Mutating a minibinder against a Microdochium Mss4-like protein

The target was an Mss4-like protein from Microdochium. Its site combined a patch of aromatic and aliphatic side chains with polar and charged residues from loops, strands and helices.

Target sequence: MASTNQTQEQEAKKSSETYTGGCHCGYIKYSVVLSPPLYEREVNNCNCSVCVRLGYLLLYPEDKDLTWLNGSFERMSRYRFNTKNKDQLFCPKCGTSLAIDFRDCLRERLGKRFYGLSARTIDNVQIGKLNIRDSDGLTEEKPAVDTGGTWWDEEKQEMR

The 88-residue starting binder met this site mainly through its first helix, with help from its third strand and second helix.

Starting sequence: GKKLIIRIKYDPEKNTKKVKIDFDGEKFKMEIDADKPGLAQIIRFLLRIEDIMLKLPEEDRKKLRERLKEVEKKLAKNPNADFVIRLN

This is the structural model for those sequences.
């Protein structure tokens, strides 16, 4: 009885780990709980036009598992494009790209708020140990159309 | 109105569902594991659907929601069926 409970408790602890991360200069800091742990889960190599330029290797934590420290949530700058329903979060001091805040995009269908968190910003991450999966999965077809470079209106000097 | 085609095709060799979306000429494609879709796969699909919904007039949004519900019901009964949704 007691040994069974201890074994189950140890297995649950091994199925979840807490990581810290942030931008290069330290102005933005966070803590994230990942279950399964970082090196035992799939990481998405996203191929959309913005993610390719940012080099995003994405994890998808729920809002409740991602804690922004030292007021970091309010410190980040936000970039929006296209439908403007998501925020690309970055440090205004050093430029590090941290995450995509999906805001309300998934609330109706999944009942939760998620982020696309850059695994590159986890402290001490070993990129070569990540289980990276490419976004397409359909390796023999052309990638999605790249809409990069189309969101600034040079004639009007404003974002589209 | 804007043309939307969503094709979901089961690949029995890989045991995956191939999703192709053409929204007014803008193409999107992905693969979803058929038995146990990963969270990332579900999120990518739903994010694309949400972006499309925001660009559709209300009447087309209602039709798309209805068609997606129909697909969900049919998938519950026949998980590996192929589907095509076409608007306009």
């Amino acid at each position: 009885m007691a040994s069974t409970n201890q074994t189950q408790e140890q297995e649950a602890k091994k199925s979840s780990e807490t990581y810290t991360g942030g931008c290069h200069c330290g102005y933005i800091k966070y803590s994230v709980v990942l279950s399964p742990p970082l090196y035992e889960r799939e990481v998405n190599n996203c191929n959309c036009s913005v993610c390719v330029r940012l080099g995003y290797l994405l994890l998808y934590p729920e809002d409740k598992d991602l804690t922004w420290l030292n007021g970091s949530f309010e410190r980040m700058s936000r970039y929006r494009f296209n439908t403007k329903n998501k925020d690309q979060l970055f440090c205004p001091k050093c430029g590090t790209s941290l995450a995509i805040d999906f805001r309300d995009c998934l609330r109706e269908r999944l009942g939760k708020r998620f982020y696309g968190l850059s695994a590159r910003t986890i402290d001490n991450v070993q990129i070569g140990k990540l289980n990276i999966r490419d976004s397409d999965g359909l390796t023999e077809e052309k990638p999605a159309v790249d809409t990069g470079g189309t969101w600034w209106d040079e004639e009007k000097q404003e974002m589209r | 109105g804007k043309k939307l085609i969503i094709r979901i095709k089961y690949d029995p060799e890989k045991n995956t569902k191939k999703v192709k979306i053409d929204f007014d000429g803008e193409k999107f494609k992905m693969e979803i594991d058929a038995d146990k879709p990963g969270l990332a796969q579900i999120i990518r699909f739903l994010l694309r659907i949400e972006d499309i919904m925001l660009k559709l007039p209300e009447e087309d949004r209602k039709k798309l929601r209805e068609r997606l519900k129909e697909v969900e019901k049919k998938l519950a009964k026949n998980p590996n069926a192929d589907f095509v949704i076409r608007l306009n």

All structures were modeled, and the effects on binding were computed estimates, untested by experiment. Each variant of the binder was compared with the parent, meaning the best design up to that point.

The first variant combined K29H, D33E and D51Y. On the third strand, Lys29 had rested against target Glu141, and Asp33 had paired with target Arg133. On the first helix, Asp51 had hydrogen-bonded to target Thr83 and Asn85 and formed a salt bridge with Lys86. The result was a large predicted loss. The binder shifted, and none of the new side chains made a firm contact. Losing two salt bridges probably contributed.

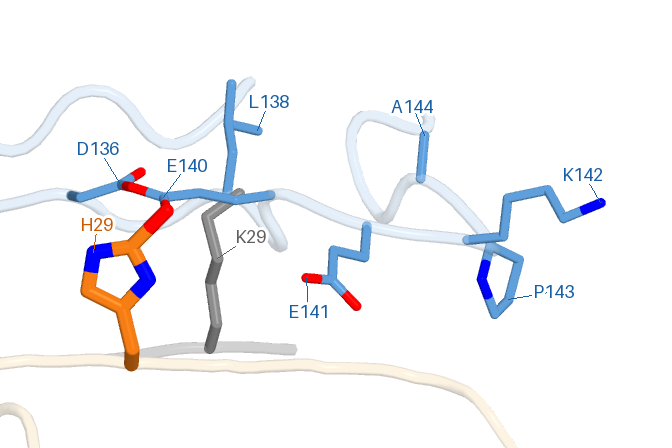
K29H near target Glu140, Glu141 and Lys142, with the old side chain gray, the new one orange and target residues blue. Throughout, dashed lines are the polar contacts of just the one model drawn; the text goes by what most predictions agree on, which may be fewer bonds.

Next came L39E and E72D. Leu39, on the first helix, had touched target Phe114, while Glu72, on the second, had no steady partner. The pair was predicted to be neutral and was not kept. Glu39 lay against target Tyr60 and formed a salt bridge with target Arg41, and Asp72 paired with target Arg109. These charge pairs may have offset lost packing on target Phe114.

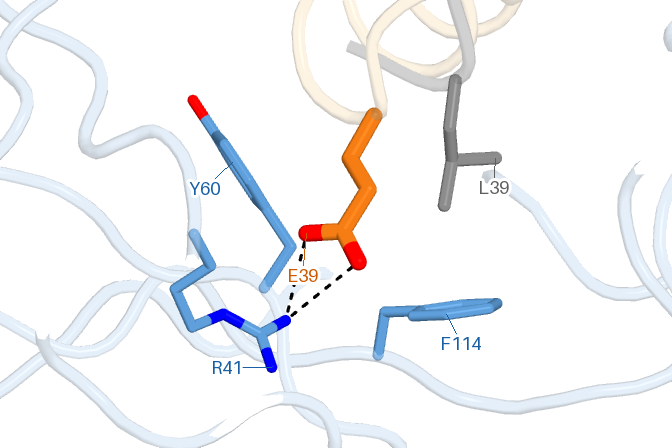
L39E beside target Arg41, Tyr60 and Phe114.

L39F and A40L enlarged two helix neighbors that had touched target Phe114 and Tyr60, respectively. This variant came out far behind in the prediction. Phe39 added target Tyr60, and Leu40 added target Asn44 and Arg133, but the binder moved and its Ile43 left target Leu106 and Phe114. The added bulk seemed to unseat the helix.

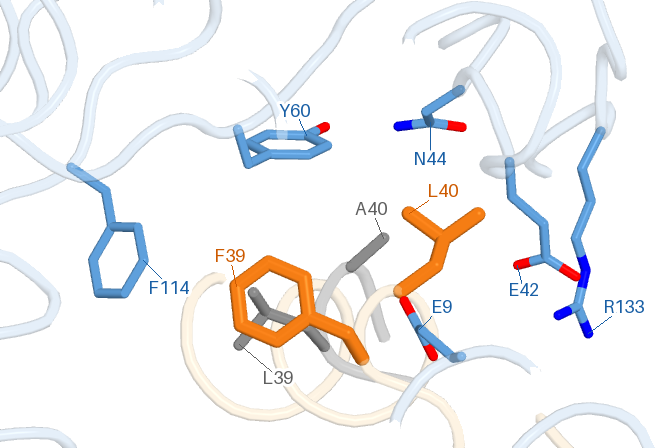
A40L and L39F among target Asn44, Tyr60, Phe114 and Arg133.

I43L, R44Q and M53Y all fell on the first helix. Ile43 had nestled among target Tyr60, Leu106 and Phe114, Arg44 had met target Ser135, and Met53 had grazed target Arg109. The set was predicted to be very damaging. In a shifted pose, Leu43 lost target Leu106, Gln44 made only glancing contacts and Tyr53 had no partner. Looser packing was a likely cause, though no single mutation could be blamed.

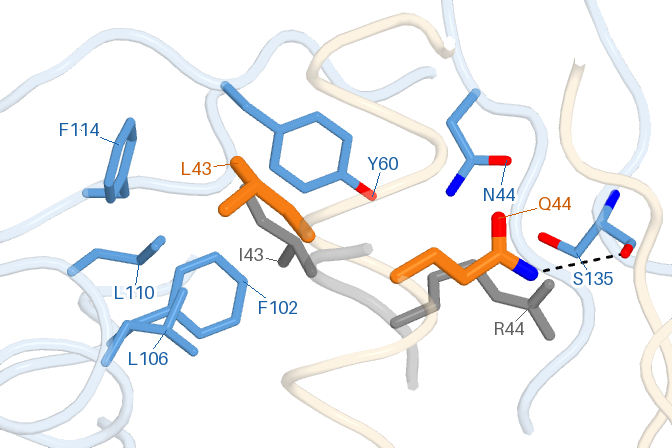
I43L and R44Q with target Tyr60, Leu106, Phe114 and Ser135.

E31V and D51L replaced two acids with hydrophobic residues. Glu31, on the third strand, had brushed target Asp136, and Asp51 had bonded to the target's Thr83, Asn85 and Lys86 loop. The predicted loss was large, and the binder could not be placed reliably. Leucine can make none of the aspartate's side-chain bonds, which may have been part of the reason.

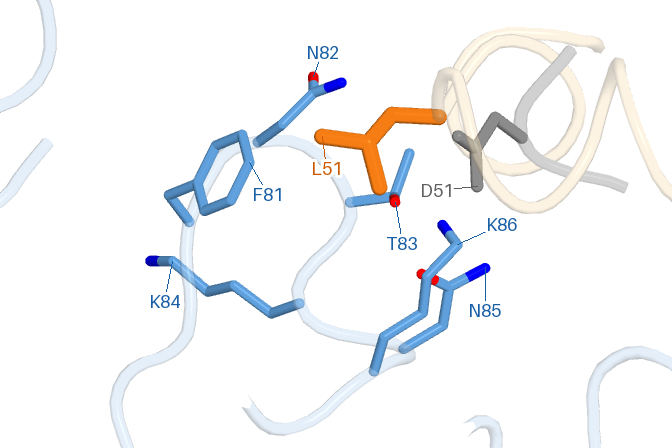
D51L, laid onto the parent's pose, by target Thr83, Asn85 and Lys86.

Another variant joined D51I to R65I and L68I on the second helix. Asp51 had held the same loop, Arg65 had paired with target Glu108, and Leu68 had just reached target Arg109. It was predicted to be strongly deleterious. Ile51 merely rested on target Thr83, Ile65 lost contact and Ile68 stayed marginal. The missing charge pairs offered a plausible explanation.

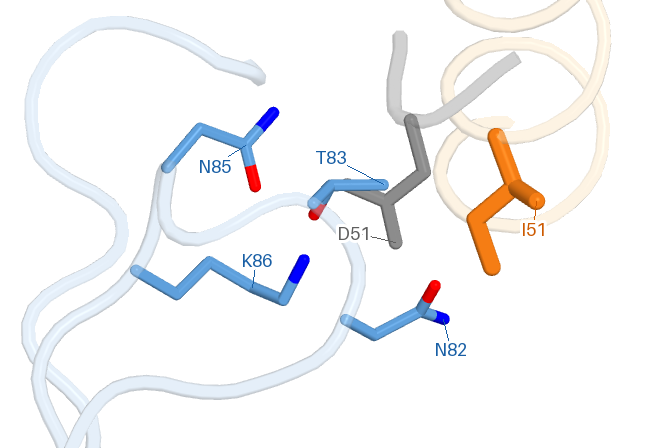
D51I facing target Thr83, Asn85 and Lys86.

L46V, I49Y and E50R altered the middle of the first helix. Leu46 had lain against target Leu106, Arg109 and Leu110, Ile49 had skimmed that arginine, and Glu50 had touched target Cys105. The prediction put this variant far behind, with no dependable binding mode. There were thus no new contacts to explain the result.

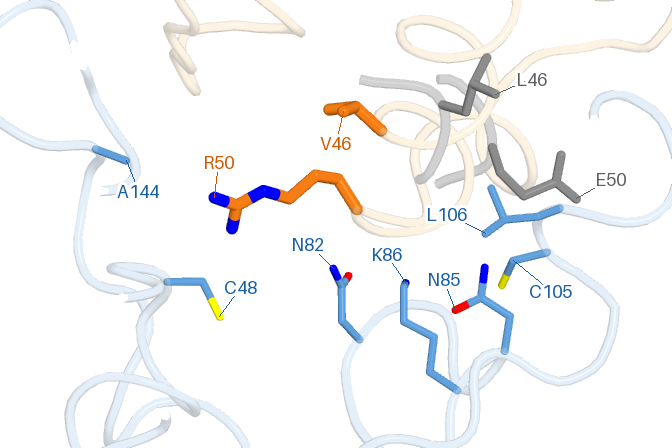
E50R and L46V, laid onto the parent's pose, near target Lys86, Cys105 and Leu106.

K18R was then paired with E50V. Lys18, on the second strand, had no lasting contact, whereas Glu50 had sat on target Cys105. Again there was a large predicted loss and no reliable placement. Since K18R was a conservative change at a noncontacting position, suspicion fell on Val50, a short, branched residue that suits helices poorly.

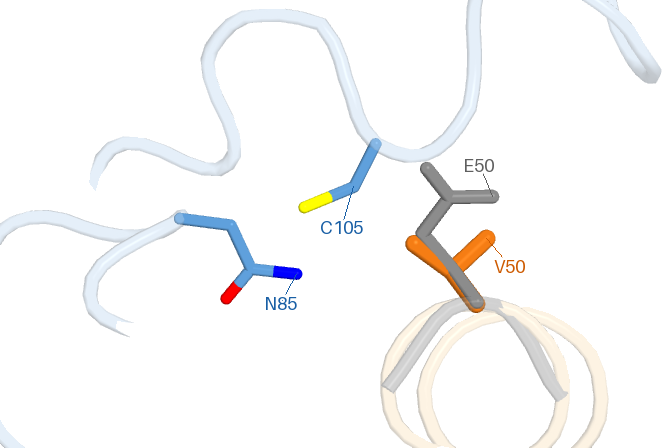
E50V, laid onto the parent's pose, beside target Asn85 and Cys105.

G38S and R48H changed two residues without steady target partners, Gly38 in the loop before the first helix and Arg48 within that helix. This variant came out ahead in the prediction and became the parent. Ser38 hydrogen-bonded to target Glu42, while His48 made no stable contact. Binder Glu26, Phe28 and Ile43 also gained target Lys142, Thr139 and Phe102, respectively. Serine may have anchored the start of the helix, although it was not tested alone.

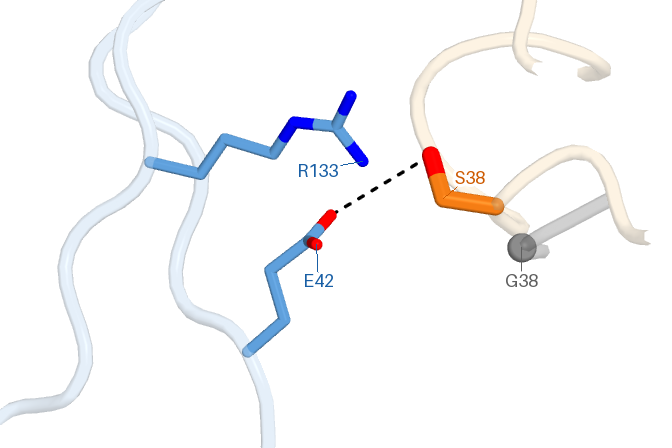
G38S with target Glu42 and Arg133.

I43L and L46W followed. Ile43 had contacted target Tyr60, Phe102, Leu106 and Phe114, and Leu46 had contacted target Leu106, Arg109 and Leu110. The pair was predicted to be tolerated, without improving on the parent. Leu43 kept all its partners but Phe102, and Trp46 leaned on Arg109 alone. This suggested that I43L need not have caused the earlier loss by itself.

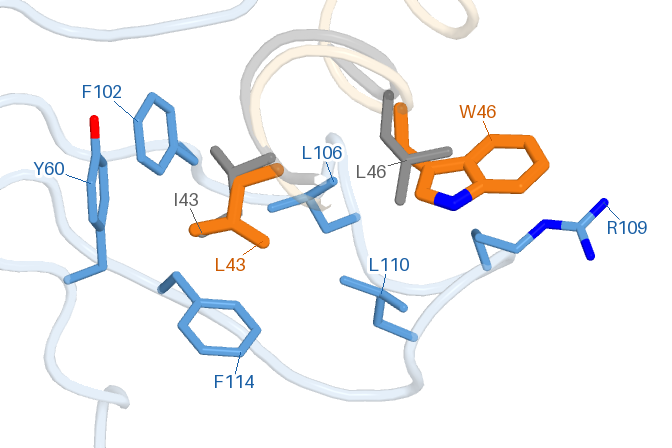
I43L and L46W among target Tyr60, Phe102, Leu106, Arg109 and Phe114.

The next mutations were F28W, E31L and A40I. Phe28, on the third strand, had touched target Thr139, Glu31 had made a backbone hydrogen bond to target Asp136, and Ala40 had fitted against target Asn44 and Tyr60. They were predicted to be very harmful, and no trustworthy pose emerged. Both enlargements of Ala40 had now accompanied large losses, hinting at limited room there.

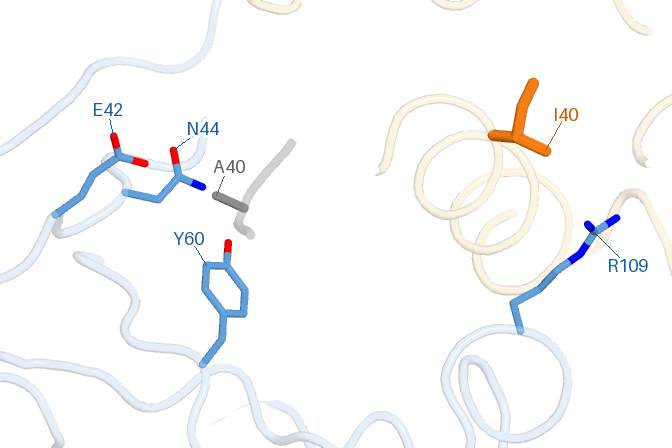
A40I, laid onto the parent's pose, near target Glu42, Asn44 and Tyr60.

E26Y, D51L and K55N removed three charges. Glu26, on the third strand, had paired with target Lys142, Asp51 had bonded to target Thr83, Asn85 and Lys86, and Lys55 had touched that threonine. The variant came out behind in the prediction. Tyr26 hydrogen-bonded to target Glu141 and the strand gained backbone bonds to the target, but Leu51 scarcely reached the loop and Asn55 lost it. The strand's gains apparently could not make up for releasing the loop.

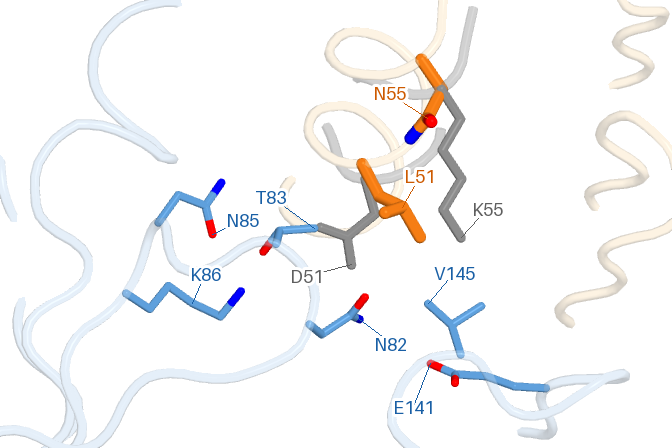
D51L and K55N by target Thr83, Asn85 and Lys86.

L46N, E50H and L54E ran along one face of the first helix. Leu46 had packed against target Leu106, Arg109 and Leu110, Glu50 had touched target Cys105 near the like-charged Glu108, and Leu54 had met target Asn85. This was a predicted gain, and all three were carried forward. In an adjusted pose, Asn46 hydrogen-bonded to target Arg109, His50 to the backbone of target Cys105, and Glu54 to target Asn85. Binder Ile42 and Ile49 also settled onto target Leu110 and Arg109. Better polar pairing and less charge repulsion probably helped.

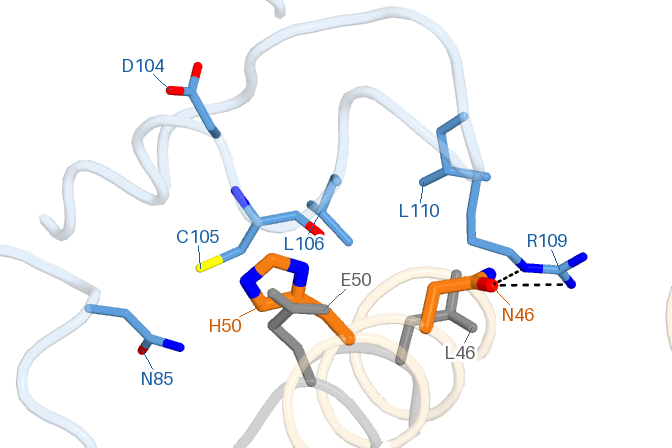
L46N and E50H with target Cys105, Leu106, Arg109 and Leu110.

D33W, N46V and L47W were made on this parent. Asp33 had paired with target Arg133, Asn46 had bonded to target Arg109, and Leu47 had sat among target Lys86, Phe102, Cys105 and Leu106. The combination was predicted to be severely damaging. The binder moved, both polar interactions gave way to simple packing, and Trp47 lost target Cys105 and Leu106. Tryptophan may have been too large for the leucine's place.

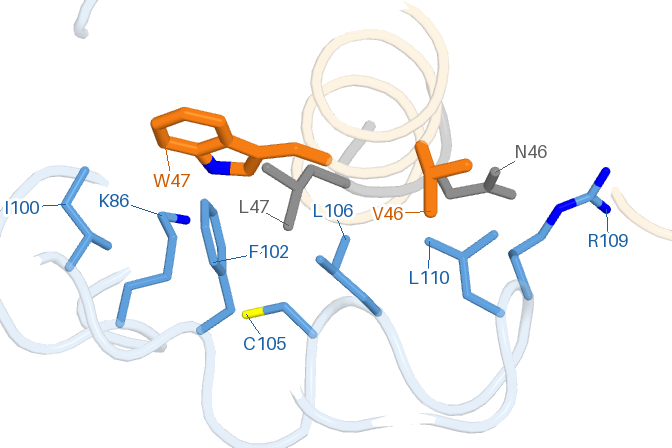
L47W and N46V among target Lys86, Phe102, Cys105, Leu106 and Arg109.

E26V, K27R and K29I were confined to the third strand. Glu26 had rested on target Lys142, Lys27 had no regular partner, and Lys29 had grazed target Glu140. They were predicted to be harmless, and the parent stood. Val26 touched target Glu141 and Val145, while Arg27 and Ile29 made backbone bonds to target Lys142 and Glu140. Packing lost by binder Leu47 and Ile49 may have canceled any benefit.

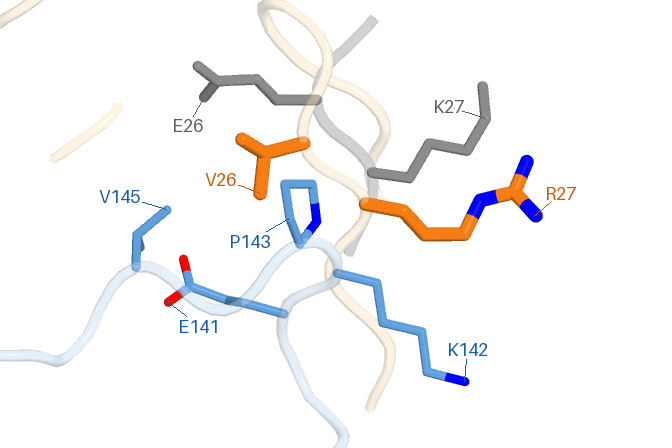
E26V and K27R alongside target Glu141, Lys142 and Val145.

Q41M, N46G and H50F lay on the first helix. Gln41 had brushed target Arg133, while Asn46 and His50 had hydrogen-bonded to target Arg109 and Cys105. A predicted loss followed. Met41 remained peripheral and Phe50 packed against target Asn85 and Cys105, but both hydrogen bonds vanished and the binder shifted. Those bonds likely mattered, and glycine may also have loosened the helix.

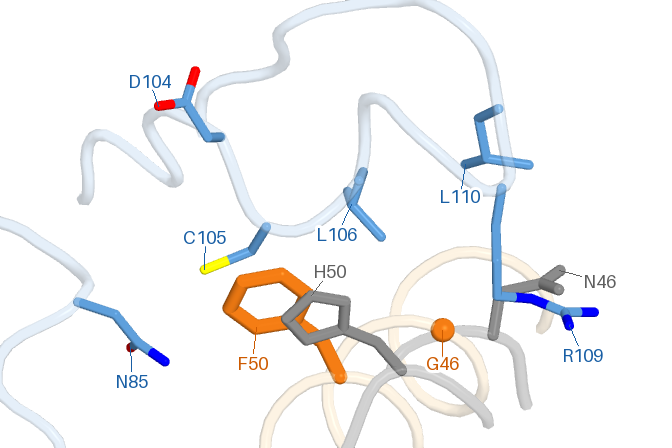
H50F and N46G near target Asn85, Cys105 and Arg109.

M30R was combined with L39F. Met30, on the third strand, had lightly touched target Glu140, and Leu39 had lain on target Tyr60 and Phe114. The pair was predicted to be neutral and was not adopted. Arg30 bonded to the backbone of target Glu140, and Phe39 added target Thr7 and Gln8, while binder Leu47 and Ile49 each lost a contact. Tolerance of Phe39 here made A40L the likelier cause of their earlier joint loss.

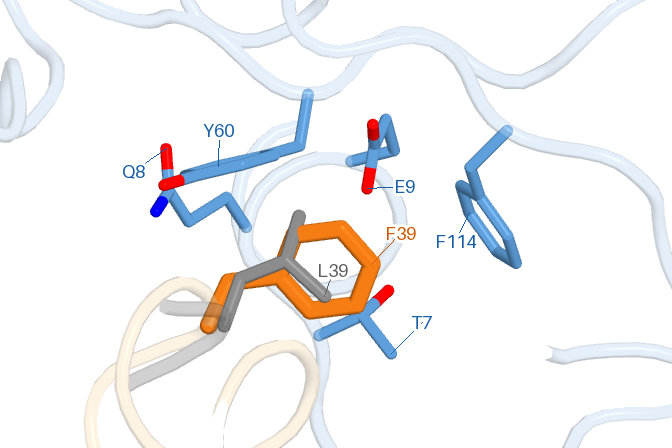
L39F with target Thr7, Gln8, Tyr60 and Phe114.

The best design carried G38S, L46N, R48H, E50H and L54E. It came out far ahead of the start in the prediction, with a confidently modeled interface.

Final sequence: GKKLIIRIKYDPEKNTKKVKIDFDGEKFKMEIDADKPSLAQIIRFNLHIHDIMEKLPEEDRKKLRERLKEVEKKLAKNPNADFVIRLN

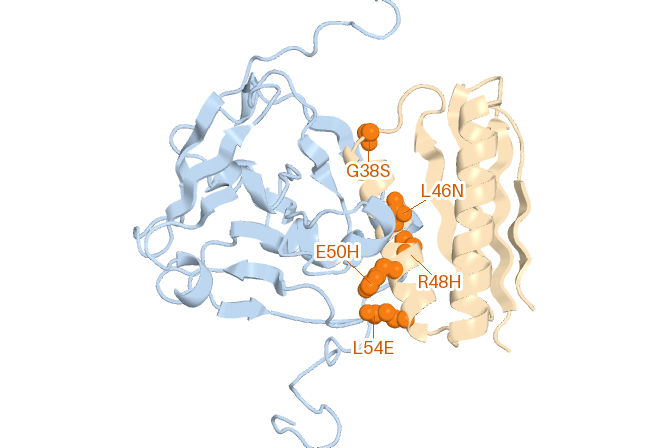
The final complex, with the target pale blue, the binder pale orange and side chains that differ from the start as orange spheres.

Overall, the predictions favored a helix with moderately sized hydrophobic residues, Ile43 and Leu47, on the target's Tyr60, Phe102, Leu106 and Phe114 patch, and a small residue at binder position 40. Around these they favored matched polar groups: Ser38 for target Glu42, Asn46 for target Arg109, His50 for the backbone of target Cys105, Asp51 for target Asn85 and Lys86, and Glu54 for target Asn85. The best design also kept Asp33 paired with target Arg133 and Arg65 with target Glu108. Binder position 39 and parts of the third strand accepted varied side chains, though extra contacts there brought no net predicted gain.

Because mutations always came in groups, the cautions remained inferences. The predictions argued against bulk at binder positions 40 and 47, against valine, arginine or phenylalanine at 50, and most consistently against trading Asp51 for a hydrophobic or aromatic residue.